The target was Cx9C motif-containing protein 4 from Phasianidae: MSQKDPCQKQACEIQKCLQANNYVESKCEAVLREMRKCCARYPKGRSICCSGFEKEEREKRKATSEGIPPPPQ

The starting binder was an antibody Fv: VH: EVQLVQSGAEVKKPGSSVKVSCKASGGTGRSVEYSWVRQAPGQGLEWMGGIFQIIDLANYAQKFQGRVTITADESTSTAYMELSSLRSEDTAVYYCARVTVKNGERKESWGQGTLVTVSS VL: NFMLTQPHSVSESPGKTVTISCTRSSGSIGSRGVYWYQQRPGSAPTTVIYRNTERHSGVPDRFSGSIDSSSNSASLTISGLKTEDEADYYCQSYEDDSLEPVFGGGTKLTVL

Co-folded model of the target and the binder:
Amino acid sequence: MSQKDPCQKQACEIQKCLQANNYVESKCEAVLREMRKCCARYPKGRSICCSGFEKEEREKRKATSEGIPPPPQ
Amino acid sequence: EVQLVQSGAEVKKPGSSVKVSCKASGGTGRSVEYSWVRQAPGQGLEWMGGIFQIIDLANYAQKFQGRVTITADESTSTAYMELSSLRSEDTAVYYCARVTVKNGERKESWGQGTLVTVSS
Amino acid sequence: NFMLTQPHSVSESPGKTVTISCTRSSGSIGSRGVYWYQQRPGSAPTTVIYRNTERHSGVPDRFSGSIDSSSNSASLTISGLKTEDEADYYCQSYEDDSLEPVFGGGTKLTVL
């Protein structure tokens, strides 16, 4: 098996949880939290699975620096 | 009911790339997942990858990792699949499928398919 | 990694009942959900059954899905066959570890 994305395992756990819970995100908070931890270890595009999480973080930083309140968590 | 309209057929040379679009129109409910499935001539269905739009998380079949990129644009209700380093065995009809959930009800729709022909 | 095995073809007369089998080579059938798709000639697939037994909206109740744990198989049963039911039928489920979708080889249904 070739080298996988460094956060691939966490991405698969999210897929498993969402599909099992009819895509209800609140039932999958633990696996989402683990994914954010993994993405923090591999910033700046080092994990393709993390692209959406990196985009969300950039939008939070941009909103704060422009005086726009960050979205609720 | 949601309609999924895919981009038109393409003829490509080996080594090039193709990007297929899948636009959702009509209907309600939040898109939660797009999937891409292909079918070579006379063959069955093969899953390529998908994107969980609600968290912008893409997953890819092991066979296609490194060659396929799947994205979605919420503002245009459009999903994309890009396949690079095309070979003749990539000649297939490429389908998108979309899952929505509203009031606990799951609905799945399929696009009409996009023929990609890879020839020298 | 597992396989879903379907008969290559089945045929039956209008008004009769047909059953299309889908046998899982390893792991429990149904634990990850079994899905059924219909593909008429020249057309895109459409979803018929999801999560083992649930009909997708708009699918007639003469279509039903079932699980048989003893043979480790799923079945799509179509009663009151109509000529419009002539199509290829695919079952699909998920690998236990990777959750990668895996399709069966497909079954051509002929309505004679």
């Amino acid at each position: 098996m070739s080298q996988k994305d460094p956060c691939q395992k966490q991405a698969c756990e999210i897929q498993k949880c969402l599909q099992a819970n009819n895509y209800v995100e609140s039932k999958c908070e633990a696996v989402l939290r683990e994914m954010r931890k993994c993405c923090a270890r591999y910033p700046k595009g080092r994990s393709i699975c993390c692209s959406g999480f990196e985009k969300e973080e950039r939008e939070k930083r941009k909103a704060t620096s422009e005086g726009i309140p960050p979205p609720p968590q | 009911e949601v309609q999924l309209v895919q981009s038109g057929a393409e003829v490509k040379k080996p080594g090039s790339s193709v990007k297929v679009s899948c636009k959702a129109s009509g209907g309600t409910g939040r898109s939660v997942e797009y999937s891409w499935v292909r079918q070579a001539p006379g063959q069955g269905l093969e899953w390529m990858g998908g994107i969980f739009q609600i968290i912008d998380l893409a997953n890819y079949a092991q066979k296609f990792q490194g060659r396929v990129t799947i994205t979605a644009d919420e503002s245009t209700s459009t999903a994309y699949m890009e396949l690079s380093s095309l070979r003749s065995e990539d000649t297939a009809v490429y389908y998108c499928a979309r899952v929505t959930v509203k009031n606990g009800e799951r609905k799945e729709s399929w696009g009409q398919g996009t023929l990609v022909t890879v020839s020298s | 990694n597992f396989m879903l095995t379907q008969p290559h073809s089945v045929s039956e007369s209008p008004g009769k009942t047909v059953t299309i089998s889908c046998t899982r080579s390893s792991g429990s059938i149904g634990s990850r959900g079994v899905y059924w798709y219909q593909q008429r000639p020249g057309s895109a697939p459409t979803t018929v059954i999801y999560r083992n037994t649930e009909r997708h909206s708009g699918v007639p109740d003469r279509f039903s899905g079932s699980i048989d744990s003893s043979s480790n198989s799923a079945s799509l049963t179509i009663s009151g066959l109509k000529t419009e039911d002539e199509a290829d039928y695919y079952c699909q489920s998920y690998e236990d570890d990777s959750l990668e979708p895996v399709f069966g080889g497909g079954t051509k249904l002929t309505v004679l």

The site was largely helical, with a loop carrying target N22 and Y23. Heavy-chain CDR-H1, CDR-H2 and CDR-H3 converged on target Y23, CDR-H2 also covered hydrophobic helix residues such as target I14, L18 and L32, and the light chain lay near target Q15 and K16. Numbering is sequential along each chain, not by an antibody scheme. All structures and binding effects here were computed, and none was measured in an experiment.

When heavy-chain F52R + D56T + R106F + light-chain R51P went into the binder, predicted affinity fell. Heavy-chain F52 had rested against target Q15, L18, Q19 and Y23, and arginine may have suited that partly hydrophobic surface poorly. The candidate could not be placed reliably, so the cause stayed uncertain, and the starting design remained the current lead.

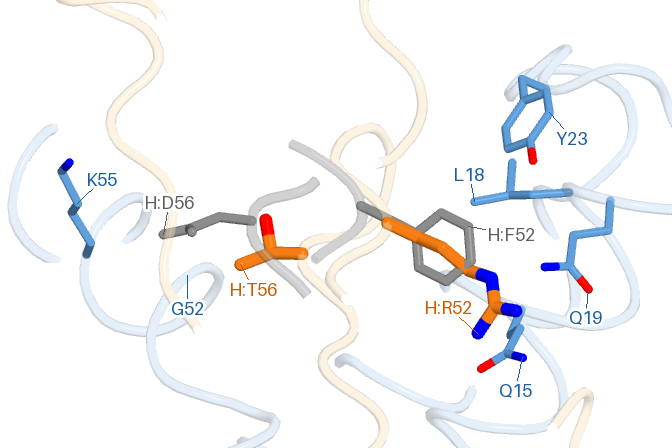
Heavy-chain F52R + D56T are laid onto the earlier pose near target L18, Y23 and G52, with old side chains gray, new ones orange and target residues blue. Each close-up shows one of several predicted models, with close polar atoms joined by dashes; the text goes by what most predictions agree on, which may be fewer bonds.

The heavy-chain F52H + V101L candidate was predicted to bind less tightly than the current lead. Both original side chains had touched target Y23, so a more polar ring and a longer aliphatic group may have disturbed the fit around it. No dependable structure was available to check this.

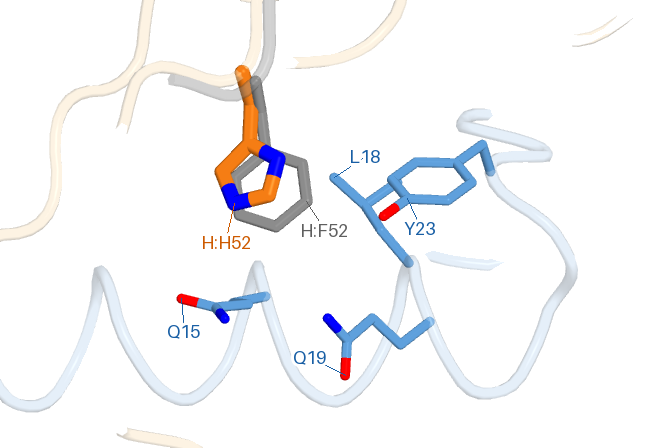
Heavy-chain F52H is shown with target Q15, L18, Q19 and Y23.

The light-chain G33F candidate was expected to bind far more tightly than the current lead. Glycine had made no lasting contact, whereas phenylalanine lay against target Q19 and A20, probably burying helix surface that had gone unused. The binder also shifted: heavy-chain F52 and I55 reached target I14, while heavy-chain N59 lost its hydrogen bond to target Q8. The mutation was carried forward.

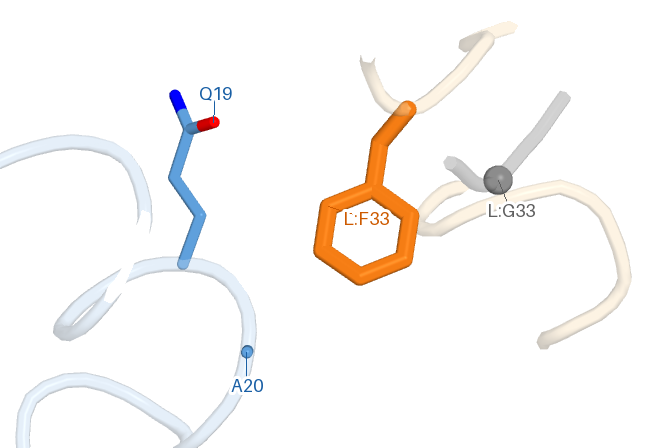
Light-chain G33F is shown with target Q19 and A20.

In predicted binding, light-chain Y50V + R51Y + S98R + L99K was a large step backward. In the current lead, light-chain R51 had hydrogen-bonded to target N22 and the A20 backbone, and light-chain L99 had covered target A11, C12 and Q15. Putting a charge on that largely nonpolar patch was a plausible cost, but without a trustworthy pose no single mutation could be blamed.

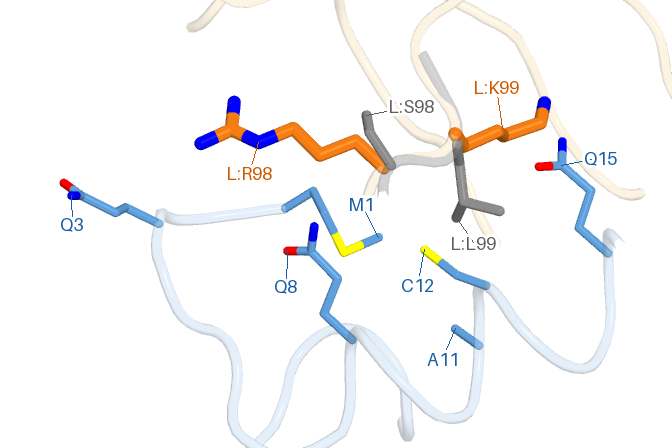
Light-chain L99K + S98R are laid onto the earlier pose beside target Q8, A11, C12 and Q15.

The call for heavy-chain V99T + light-chain R32W was that predicted binding went sharply down. Heavy-chain V99 had only grazed target Y23, while light-chain R32 had hydrogen-bonded to target Q15 and leaned on K16. A rigid indole may have been a poor substitute for arginine's flexible polar reach, although the candidate's contacts could not be established.

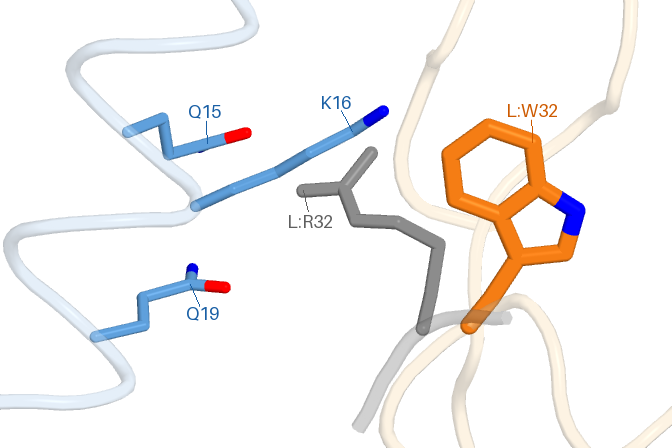
Light-chain R32W is laid onto the earlier pose near target Q15, K16 and Q19.

With heavy-chain S31A + I55L + V101S + light-chain P101A in the binder, predicted affinity rose. Heavy-chain A31 gained contact with target E25, and heavy-chain residue 55 moved from target I14 and F53 to M35 and R36. Heavy-chain S101 kept valine's contact with target Y23, added V24 and hydrogen-bonded to the N22 backbone, as a small hydroxyl group can beside a loop. Light-chain residue 101 stayed off the target. The contributions could not be separated, and all four mutations entered the current lead.

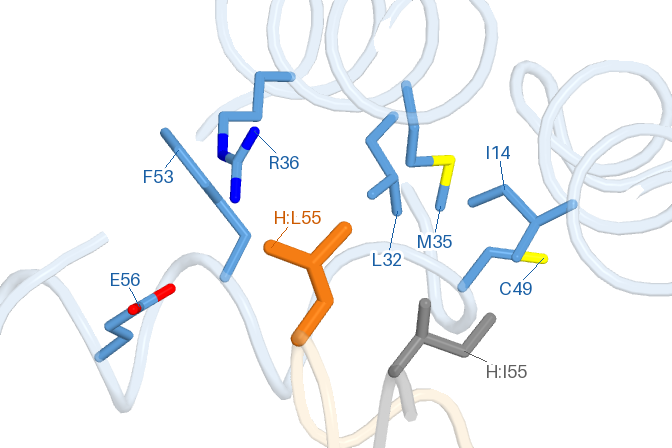
Heavy-chain I55L is shown with target I14, M35, R36 and F53.

The modelled complex with light-chain D97Y was about as tight as that of the current lead. Both residues hydrogen-bonded to target Q8 through their own backbone, which probably made the side chain unimportant. A tie did not displace the current lead.

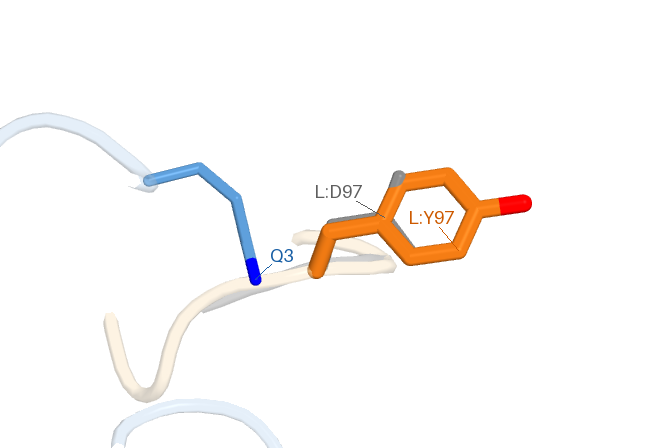
Light-chain D97Y is shown with target Q3.

The heavy-chain D56N + light-chain R51L candidate was expected to bind about as tightly as the current lead. Heavy-chain N56 exchanged a salt bridge with target K55 for a hydrogen bond to the G52 backbone and contact with E56. Light-chain L51 gave up arginine's hydrogen bonds to target A20 and N22. Gains and losses may have cancelled, and neither mutation was kept.

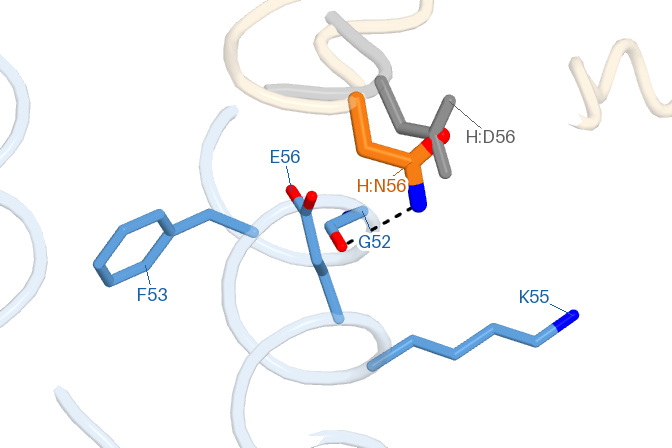
Heavy-chain D56N is shown with target G52, F53, K55 and E56.

In computed binding, heavy-chain F52Y + L57Y was neither a gain nor a loss. Heavy-chain Y52 preserved the ring's contacts with target Q15 and L18 and added a hydrogen bond to Q15, while heavy-chain Y57 stayed on target C49 and traded A11 for I48. The new bond may only have repaid the cost of stripping water from its partners. The pair was set aside.

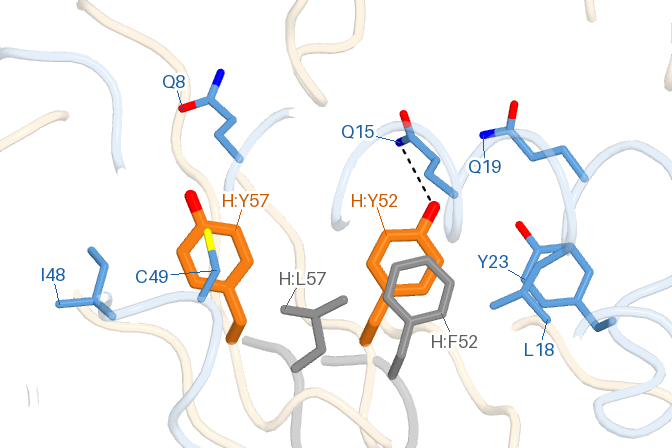
Heavy-chain F52Y + L57Y are shown with target Q15, L18, I48 and C49.

For heavy-chain F52H + S101L, the prediction was that binding went down. Histidine touched target Q15 but no longer L18, and leucine, though still against target N22 and Y23, lost serine's hydrogen bond to the loop backbone and its contact with target V24. The same histidine and leucine had fared poorly together before, but neither had been tried alone, so either could have been responsible.

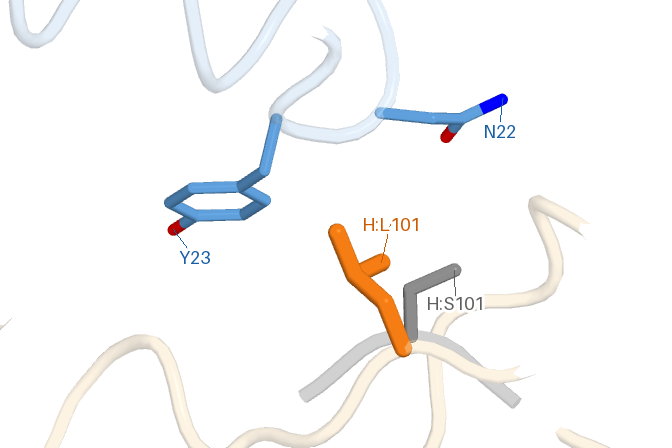
Heavy-chain S101L is shown with target N22 and Y23, with the old binder laid onto the new pose.

When heavy-chain R30Q + I54Y was introduced, predicted affinity held. Glutamine removed a positive charge near target R36. Tyrosine kept isoleucine's contacts with target E25 and L32, reached I14 and L18, and hydrogen-bonded to E25. However, the binder shifted and heavy-chain L55 left target M35 and R36, possibly offsetting those gains. The current lead stood.

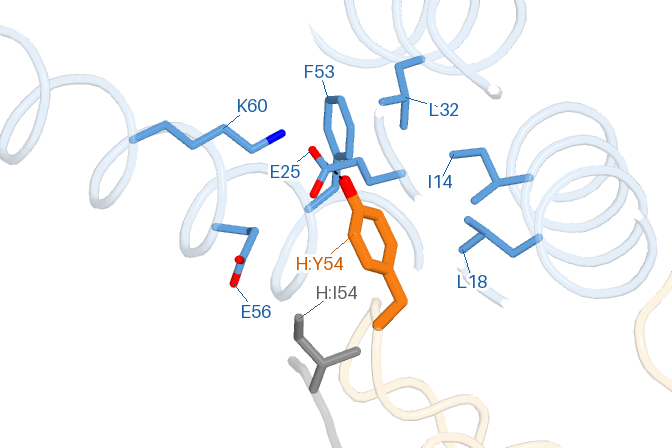
Heavy-chain I54Y is shown with target I14, L18, E25 and L32, with the old binder laid onto the new pose.

The complex with heavy-chain I54T + R106N was modelled as roughly equal in strength to that of the current lead. Threonine replaced packing against target E25 and L32 with a hydrogen bond to E25. Asparagine stayed against target N22, bonded to its backbone and reached Y23. Polar contacts apparently made up for lost packing, and the pair was not adopted.

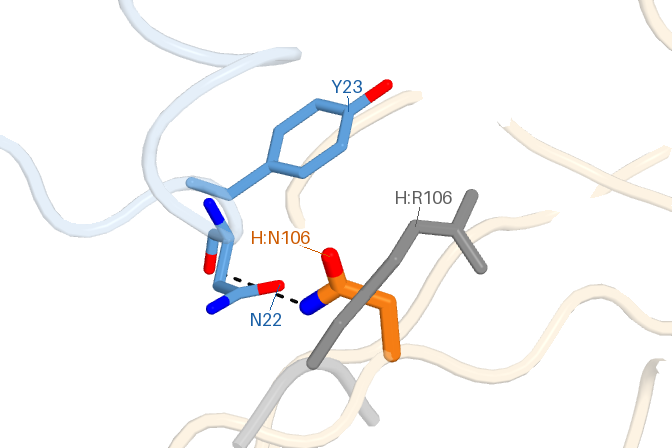
Heavy-chain R106N is shown with target N22 and Y23.

Compared with the current lead, light-chain Y94H was expected to bind about as tightly. Histidine retained the hydrogen bond to target Q19 but lost tyrosine's packing against Q15 and Q19. Either that packing mattered little, or changes elsewhere compensated, including a salt bridge from heavy-chain R30 to target E56. Tyrosine stayed.

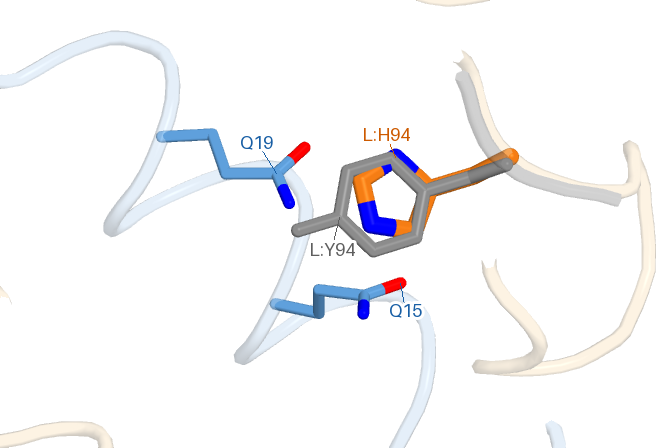
Light-chain Y94H is shown with target Q15 and Q19.

In terms of predicted binding, heavy-chain G104Y + R106K + light-chain R32Y + S98Y was a major setback. Light-chain Y32 lost arginine's hydrogen bonds to target Q15 and Q19 and its contact with K16, while light-chain Y98 settled against those residues, where serine had made little contact. Heavy-chain Y104 added target V24 and K27, heavy-chain residue 106 moved from target N22 to Y23, and heavy-chain E33 lost its hold on target Y23. Aromatic bulk seemed a poor exchange for the polar network, though no mutation was isolated.

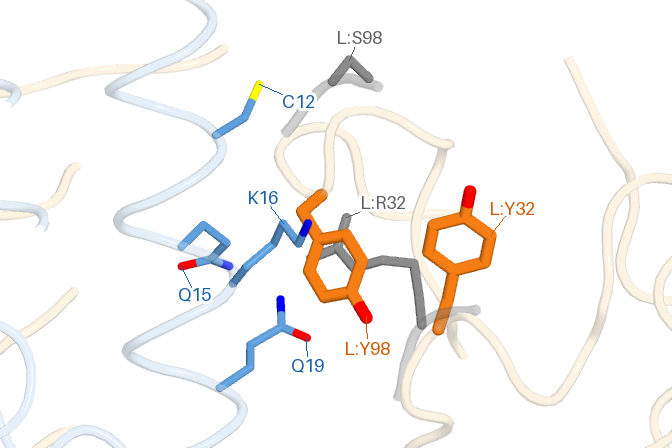
Light-chain S98Y + R32Y are shown with target C12, Q15, K16 and Q19, with the old binder laid onto the new pose.

The call for heavy-chain F52L + light-chain D96P was that predicted binding went up. Leucine kept contact with target Q15 but not L18. Elsewhere, heavy-chain E33 gained a hydrogen bond to target Q15, light-chain L99 lost one, and heavy-chain L55 reached target A11 and I14. Light-chain P96 formed a backbone hydrogen bond to target K16, which aspartate had only brushed. The smaller leucine may have let its neighbours settle, or proline may have steadied its loop. Both joined the current lead.

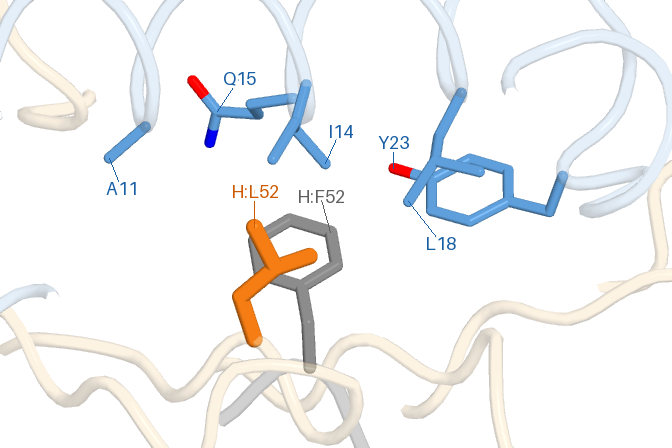
Heavy-chain F52L is shown with target A11, I14, Q15, L18 and Y23.

When heavy-chain T100S + G104Q went in, predicted affinity was essentially unchanged. Serine, like threonine, only skimmed target N22 and Y23. Glutamine preserved glycine's backbone hydrogen bond to target N22 and added a contact with V24 that was apparently worth little. Neither mutation was retained.

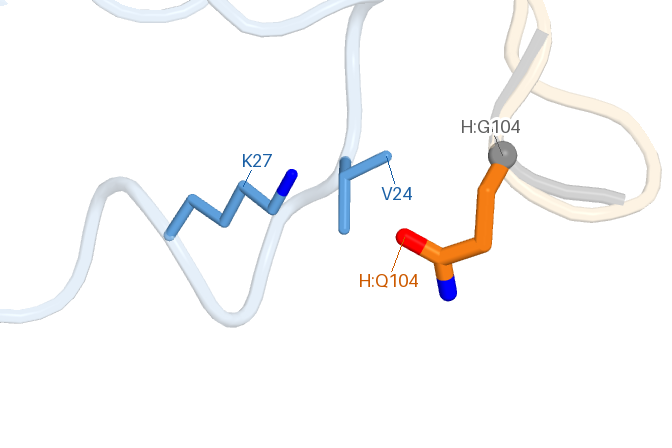
Heavy-chain G104Q is shown with target V24 and K27.

The best design overall carried heavy-chain S31A + F52L + I55L + V101S + light-chain G33F + D96P + P101A. It had a confidently modelled interface and was predicted to bind far more tightly than the start.

Its sequence was: VH: EVQLVQSGAEVKKPGSSVKVSCKASGGTGRAVEYSWVRQAPGQGLEWMGGILQILDLANYAQKFQGRVTITADESTSTAYMELSSLRSEDTAVYYCARVTSKNGERKESWGQGTLVTVSS VL: NFMLTQPHSVSESPGKTVTISCTRSSGSIGSRFVYWYQQRPGSAPTTVIYRNTERHSGVPDRFSGSIDSSSNSASLTISGLKTEDEADYYCQSYEPDSLEAVFGGGTKLTVL

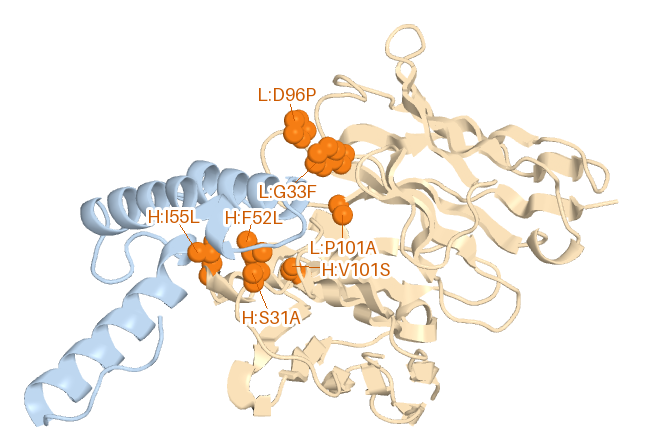
The whole final complex is shown with the target pale blue, the binder pale orange and side chains that differ from the start as orange spheres.

Along the target helix from Q15 to A20, the predictions favored a hydrophobic ring beside a network of hydrogen bonds. Light-chain F33, against target Q19 and A20, was the only gain traced to a single mutation. Light-chain R32 and Y94 and heavy-chain E33 supplied polar partners for the target glutamines, and the backbone of light-chain P96 met target K16.

At the target loop from N22 to V24, the favored design used a small hydrogen-bonding side chain at heavy-chain 101 and a backbone bond from heavy-chain 104, with heavy-chain E33 and V99 against target Y23. In CDR-H2 it used aliphatic side chains: heavy-chain L52 on target Q15, heavy-chain I54 on target E25 and L32, heavy-chain L55 on target A11, I14, M35 and F53, and heavy-chain L57 on target C49. Candidates with tyrosine at heavy-chain 52, 54 or 57, or threonine at 54, merely tied.

The predictions disfavored candidates with arginine or histidine at heavy-chain 52, leucine at heavy-chain 101, an aromatic residue at light-chain 32, bulk at light-chain 98 or lysine at light-chain 99, though each warning came from combined mutations. Extra contacts alone often brought no predicted benefit, so the pattern to follow was to cover unused target surface while preserving the hydrogen bonds around target Q15, Q19, N22 and Y23.